Design review of a minibinder against a ketosteroid isomerase-like protein

The target is a ketosteroid isomerase-like protein from Pseudoteredinibacter.

Target sequence: MTDVLIQTRLQLLKDFAQAWNDHDIDALMACMAEGCRFDSSAGADVFGKRAEGVEAVKASYEAIFTVFPDAKWNEDSHFVAGDRGVSEWRFTGTKADGSSVNLMGCDLFVFEGDKILVKDSYRKNPA

Starting binder sequence: SEALRAIDKAHALLKNALENPSSNEETIKVFKFAMDVIKKYRGSKDPEVKKRLAKATDVDALLK

Predicted starting complex, target first:
């Protein structure tokens, strides 16, 4: 793995996090590979809820912005190891009843070239 | 009322989609329907609509 590709992928994760914080759906989807997959932290399957392909992934991302108009991924930190990557963050948002969400989480990534092929999300489940 | 029925339907569909295996096509349809309902009623001043919408959009189902 060349140093250039590793640095490109690290910058990709930083740009992706910025797009999440900007609520910029077009910038988010520009980071995703054709044939991408998103496994959300919620759902009944061992992998959560799986969205496959750009249309399903986009709908899933848009749902997050719709539910949390003020969503932020704070103190994001990233690393890359070959074709894999990790982002760590603290998610904050306001529920519709006015109460706050504030919890740590992470994403595990699989890259394809200079794009994200898989985003696999995990977060703490507050009691 | 029509608002409360739409919100309850969106809630049930979202919950079912997250609790059960479903096709990509069904997932897309459910999320788009739910987003439309949320957007339509998020500015309502009716206390019962606000309460039902808050229940239907509980983030644990989307981000858990």
């Amino acid at each position: 793995m060349t140093d250039v590709l590793i640095q490109t992928r690290l910058q990709l994760l930083k740009d992706f996090a910025q797009a999440w914080n900007d609520h910029d759906i077009d910038a988010l989807m520009a980071c995703m590979a054709e044939g991408c997959r998103f496994d959300s932290s919620a759902g009944a399957d061992v992998f959560g809820k799986r969205a496959e392909g750009v249309e399903a992934v986009k709908a899933s991302y848009e749902a997050i912005f719709t539910v949390f108009p003020d969503a932020k991924w704070n103190e994001d930190s990233h690393f890359v190891a070959g074709d894999r990557g990790v982002s760590e963050w603290r998610f904050t948002g306001t529920k519709a009843d006015g109460s706050s969400v504030n919890l740590m989480g992470c994403d595990l990534f699989v890259f394809e070239g200079d794009k994200i092929l898989v985003k696999d999300s995990y977060r703490k489940n507050p009691a | 009322s029509e608002a409360l029925r739409a919100i309850d339907k969106a809630h049930a569909l979202l919950k079912n989609a997250l609790e059960n295996p479903s096709s990509n096509e069904e997932t897309i349809k459910v999320f788009k329907f739910a987003m439309d309902v949320i957007k339509k009623y998020r500015g309502s001043k009716d206390p019962e609509v606000k309460k039902r919408l808050a229940k239907a959009t509980d983030v644990d189902a989307l981000l858990k």

Every structure and outcome here is a computational prediction, and none comes from an assay.

Step 1 makes three mutations in the starting binder: F to R at position 31, A to K at position 54 and V to A at position 59. F31, in helix 2, rests on target S60; in helix 3, A54 meets target A96 and D97, while V59 has no steady partner. The variant comes out behind in the prediction, so the starting design remains the incumbent. No reliable pose emerges. Long, charged side chains may fit these sites poorly, but no single mutation can be blamed.

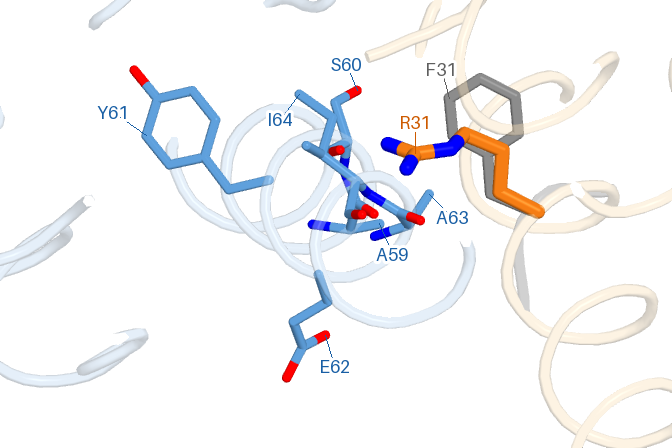
F to R at position 31 near target S60, with the old side chain gray, the new one orange and target residues blue. These views use one predicted model apiece and draw its polar contacts as dashes; only those that persist from model to model count as bonds in the text.

Step 2 changes P to E at position 21, a loop residue that grazes target D45. The prediction is about level, and the incumbent stays. The variant's placement is uncertain, so contacts offer no explanation.

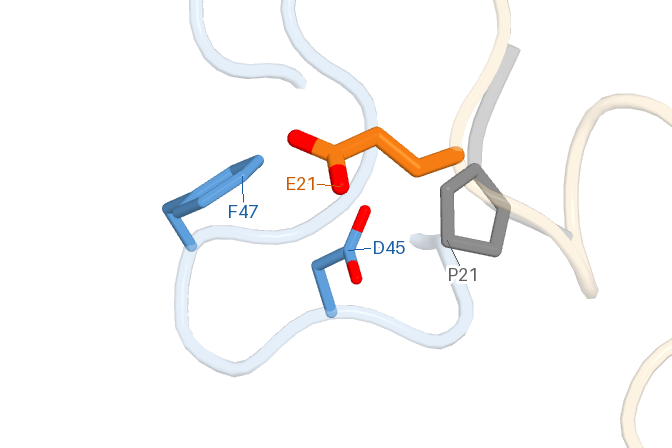
P to E at position 21, with target D45 and F47.

Step 3 changes M to V at position 35, where helix 2 lies against target E62, A63 and T66. This design is expected to be a stronger binder and becomes the incumbent. Valine keeps only the contacts with A63 and T66, perhaps filling that patch with less flexibility to lose than methionine.

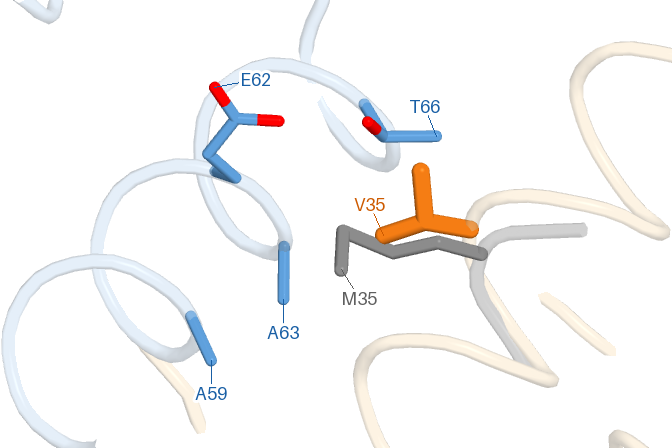
M to V at position 35, with target E62, A63 and T66.

Step 4 changes I to L at position 38, a helix 2 contact with target T66. The variant falls far behind in the prediction and cannot be placed reliably. Since the two residues are isomers, side-chain shape probably matters here.

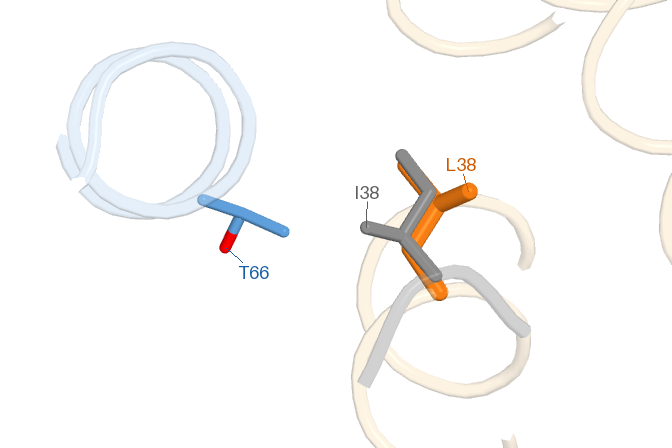
I to L at position 38, beside target T66.

Step 5 changes A to M at position 54, against target A96 and D97. A weaker binder is expected. The pose is unresolved, though methionine may be too long to sit beside this target loop.

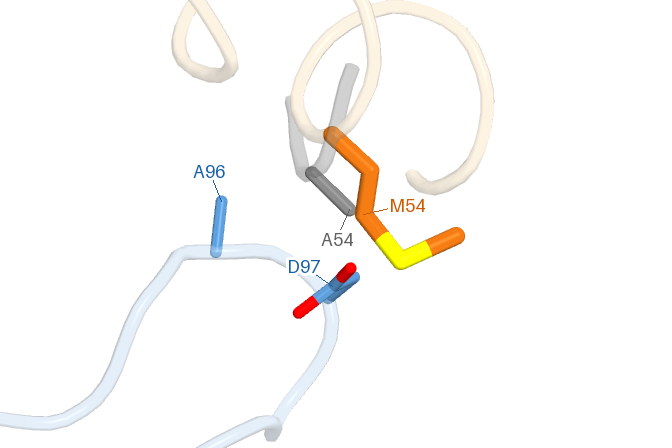
A to M at position 54, with target A96 and D97.

Step 6 changes I to N at position 38, again at the contact with target T66. It comes out behind in the prediction. Asparagine still touches T66, but binder R42 loses its hydrogen bond to that residue's backbone, suggesting that isoleucine helps hold the local geometry.

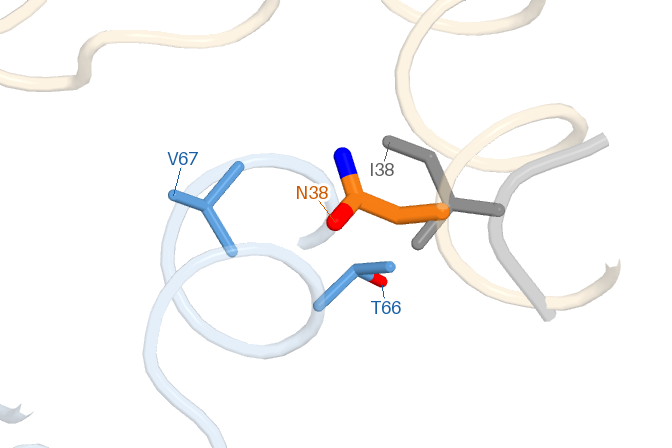
I to N at position 38, with target T66 and V67.

Step 7 changes P to K at position 21, which lightly brushes target A44 and D45. Predicted binding is about the same, and proline stays. Lysine forms a salt bridge with D45, which may be too exposed to water to add much.

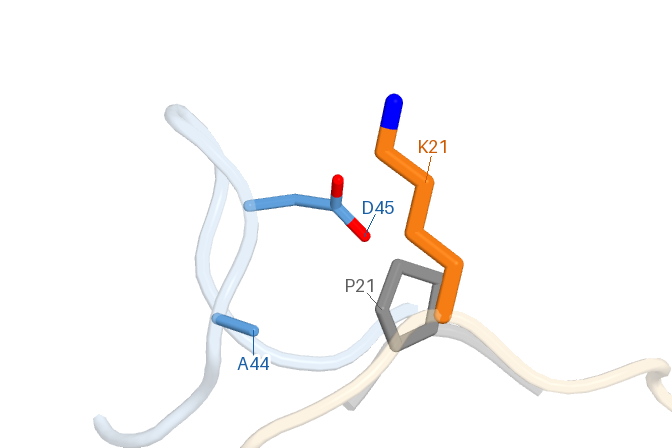
P to K at position 21, with target A44 and D45.

Step 8 changes K to I at position 64, the binder's C-terminal residue, which only skims target R123. The design comes out far ahead in the prediction and becomes the incumbent. The new isoleucine nestles against the target's I64, F91 and R123, while binder L18 and P21 gain packing with target A42 and D45, respectively. A nonpolar side chain probably suits this largely hydrophobic patch better than a positive charge beside an arginine.

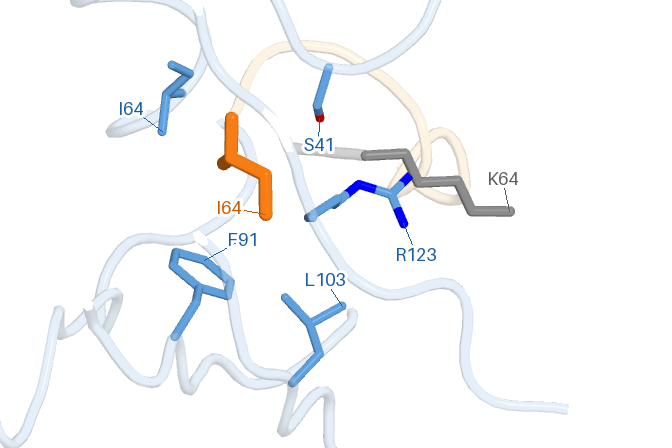
K to I at binder position 64, with target I64, F91 and R123.

Step 9 changes N to D at position 24, in helix 2, where asparagine touches target E52 and hydrogen-bonds to its backbone. The result is expected to be a much weaker binder. No dependable pose is found, but aspartate lacks the amide's hydrogen-bond donor and may be repelled by E52.

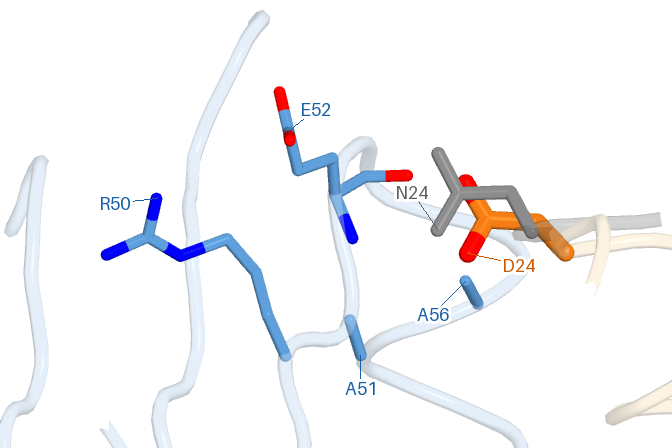
N to D at position 24, with target E52 and A56.

Step 10 combines A to N at position 54, A to Y at position 61 and I to L at position 64. Beforehand, A54 meets target A96 and D97, A61 in helix 3 grazes target A42 and R123, and binder I64 sits against target I64, F91 and R123. The combination comes out behind in the prediction. N54 hydrogen-bonds to target D97, and Y61 reaches target K95, V101 and L103. L64 loses target R123 but gains a backbone hydrogen bond with target S41. These contacts do not explain the decline.

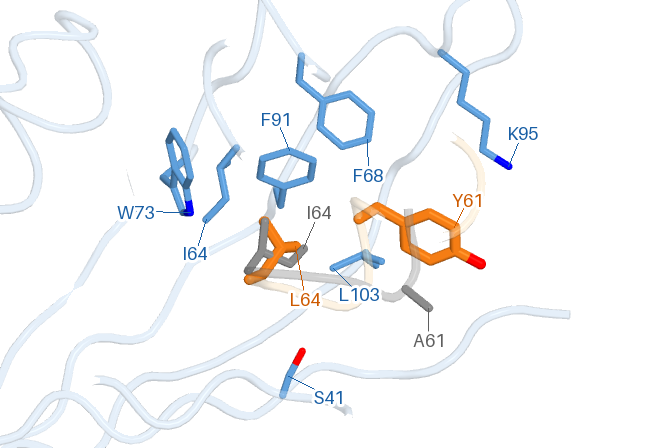
I to L at position 64 and A to Y at position 61, with target S41, I64, F91 and K95.

Step 11 combines S to K at position 22, T to V at position 57 and I to Q at position 64. Loop residue S22 hydrogen-bonds to target K49, T57 in helix 3 brushes target V67 and A96, and binder I64 occupies the hydrophobic patch. The prediction puts this variant far behind, with no settled pose. Both a lysine facing K49 and a polar terminal side chain could hurt, but their effects cannot be separated.

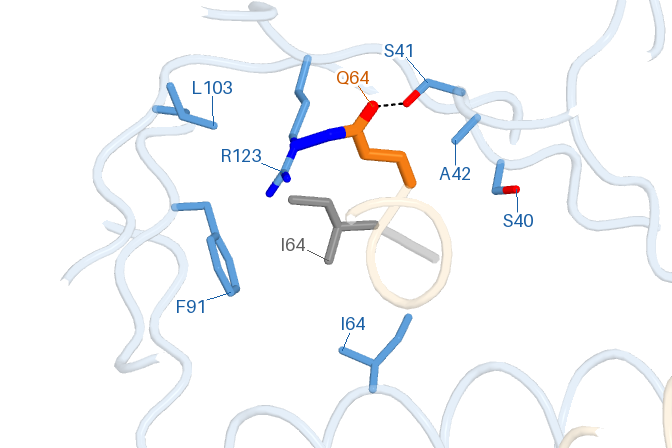
I to Q at binder position 64, with target I64, F91 and R123.

Step 12 changes A to L at position 61, just within reach of target A42 and R123. It is expected to be a weaker binder. Leucine makes only glancing contact with target F68, so its bulk seems to bring little packing in this setting.

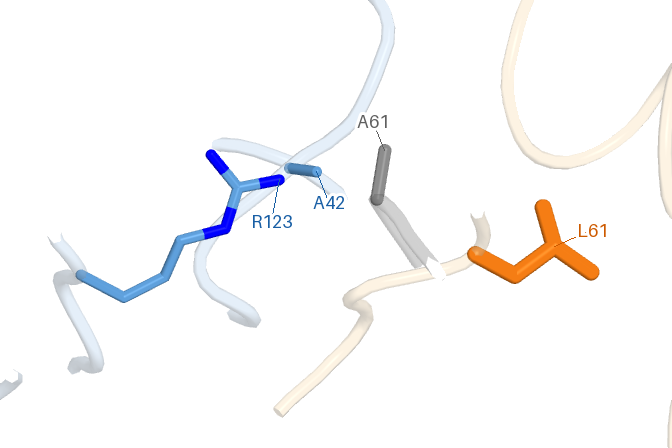
A to L at position 61, with target A42 and R123.

Step 13 changes A to S at position 54, next to target A96 and D97. This comes out behind in the prediction. Serine touches only A96, and binder L18 loses target A42. A hydroxyl with no hydrogen-bond partner on the target may be part of the cost.

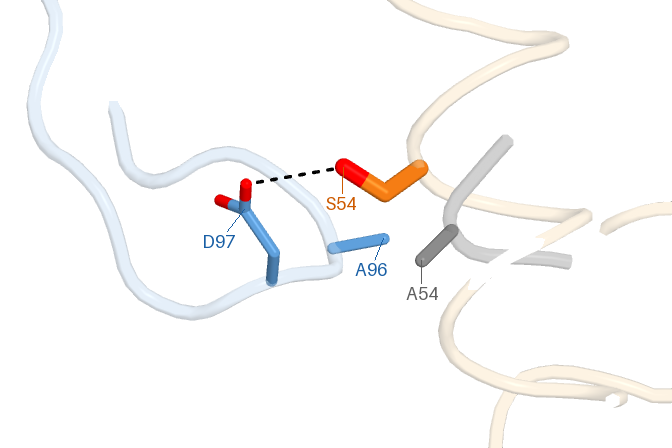
A to S at position 54, with target A96 and D97.

Step 14 changes L to P at position 18, in helix 1, where leucine rests on target A42 and shares a backbone hydrogen bond with target A44. A far weaker binder is expected. The pose shifts, proline merely grazes target D45, and binder A17 and S22 lose their hydrogen bonds to target K49. Proline has no backbone NH and tends to distort helices, which probably disrupts this network.

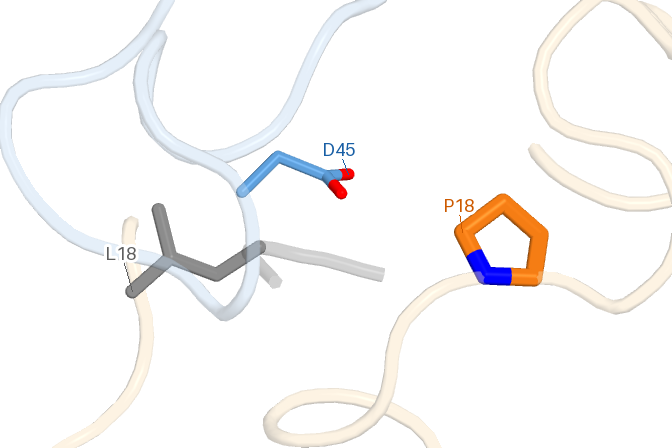
L to P at position 18, near target D45.

Step 15 changes T to E at position 27, a helix 2 residue lying against target K49. The variant trails in the prediction. Glutamate forms a salt bridge with K49, but binder S22 switches from K49 to target D45, and binder L18 and P21 lose packing. The rearrangement may cost more than the new bonds return.

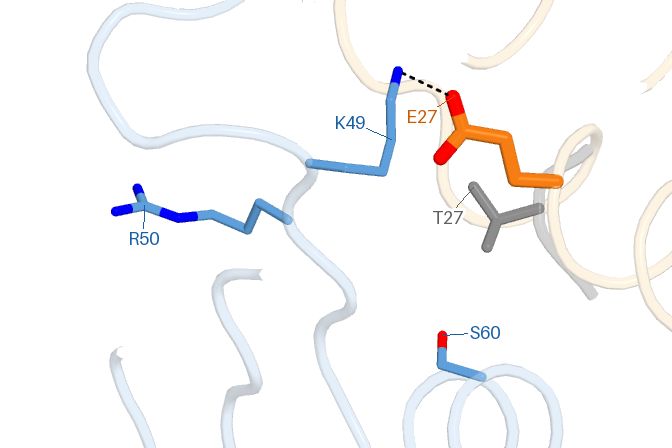
T to E at position 27, with target K49, R50 and S60.

Step 16 changes R to Y at position 42, the loop residue that hydrogen-bonds to the backbone of target T66. It comes out far behind in the prediction. Tyrosine leans on target P69 instead, apparently a poor substitute for that bond.

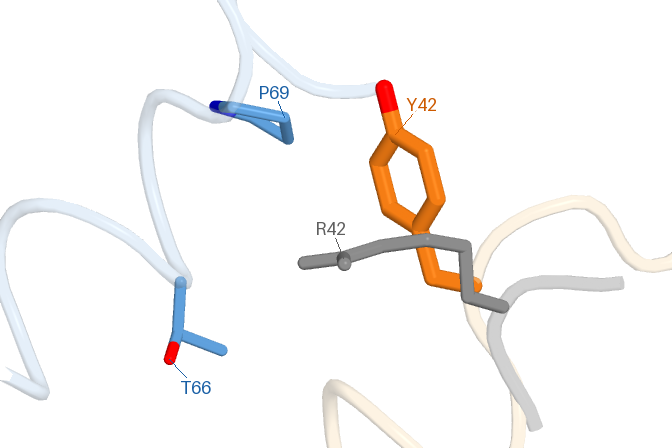
R to Y at position 42, with target T66 and P69.

Step 17 changes A to L at position 17, in helix 1, whose backbone hydrogen-bonds to target K49. Expected to be a stronger binder, this design becomes the incumbent. Leucine keeps the bond and adds packing against K49, and the backbone of binder N20 gains its own hydrogen bond to that lysine. The larger side chain may help hold K49 in place.

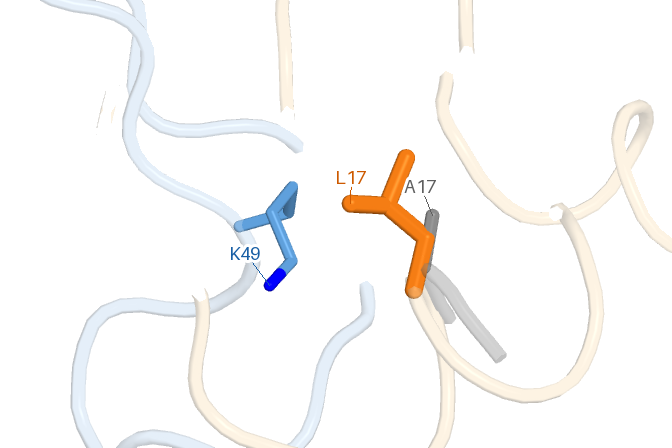
A to L at position 17, beside target K49.

Step 18 makes three mutations in helix 3: A to S at position 54, D to F at position 60 and A to L at position 61. In the incumbent these positions touch target A96, V67 and F68, respectively. The trio comes out ahead in the prediction and is carried forward. S54 hydrogen-bonds to target A96 and D97, F60 covers target A63 and V67, and L61 fits against target F68, F91 and R123. S54 and L61 each fell behind alone on an earlier incumbent, so the helix may now sit differently. F60 is never tested alone and cannot take sole credit.

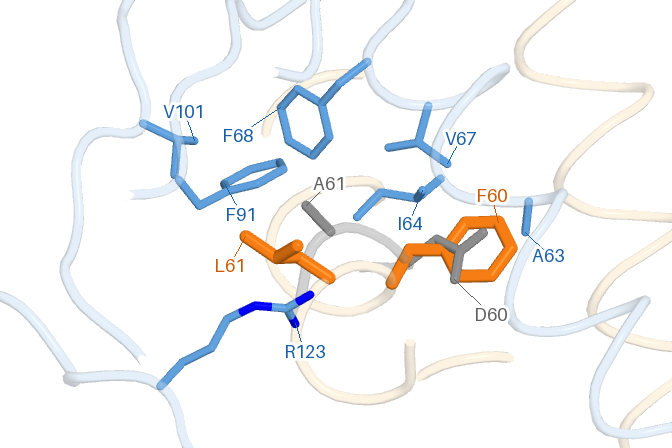
A to L at position 61 and D to F at position 60, with target A63, V67, F68, F91 and R123.

Step 19 changes L to D at position 17, which now meets target K49 only through its backbone hydrogen bond. The variant is expected to be a weaker binder. Aspartate adds a salt bridge, but binder N20 and S22 lose their hydrogen bonds to K49. As at position 27, an acid seems to displace the lysine's existing partners.

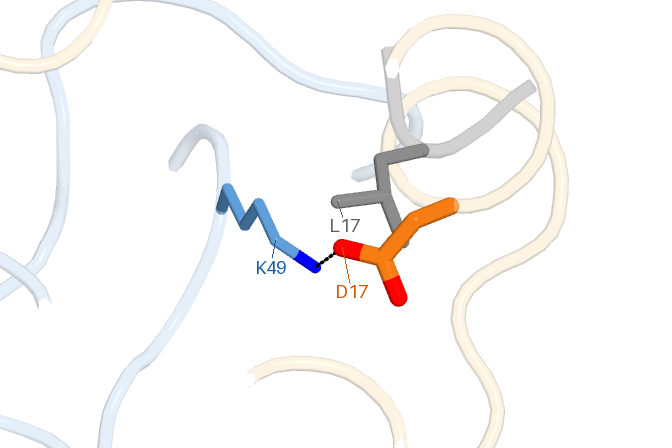
L to D at position 17, beside target K49.

The best design is the incumbent from step 18, carrying L17, V35, S54, F60, L61 and I64. It comes out far ahead of the start in the prediction, with a confidently modelled interface.

Final binder sequence: SEALRAIDKAHALLKNLLENPSSNEETIKVFKFAVDVIKKYRGSKDPEVKKRLSKATDVFLLLI

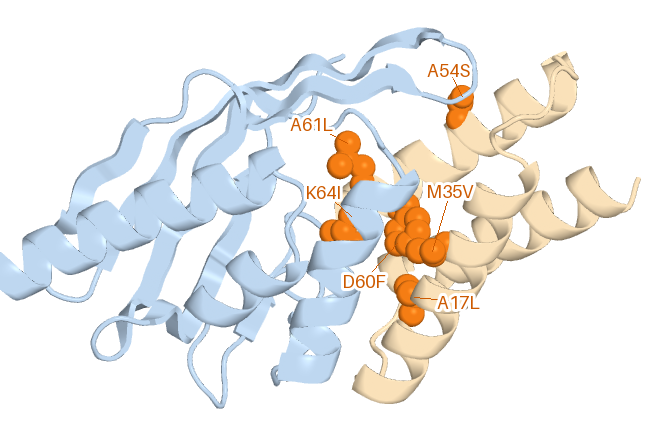
The final complex, with the target pale blue, the binder pale orange and side chains that differ from the start as orange spheres.

Against this target, the predictions favor nonpolar side chains at the binder's C-terminal end, above all isoleucine at position 64 against target I64, F91 and R123. Binder F60 and L61 extend that packing, though they are supported only as a set with the small, hydrogen-bonding S54. Around target T66, the predictions favor valine at binder position 35, isoleucine at 38 and arginine at 42. They also favor asparagine at 24 for the backbone of target E52, and leucines at 17 and 18, within a stretch that hydrogen-bonds to target A44 and K49.

The predictions disfavor acids at binder positions 17, 24 and 27, proline at 18, leucine or asparagine at 38, tyrosine at 42 and probably long side chains at 54. New salt bridges to target D45 or K49 bring no predicted gain, so the favored route is to keep the existing hydrogen bonds and add well-fitted nonpolar contact around them.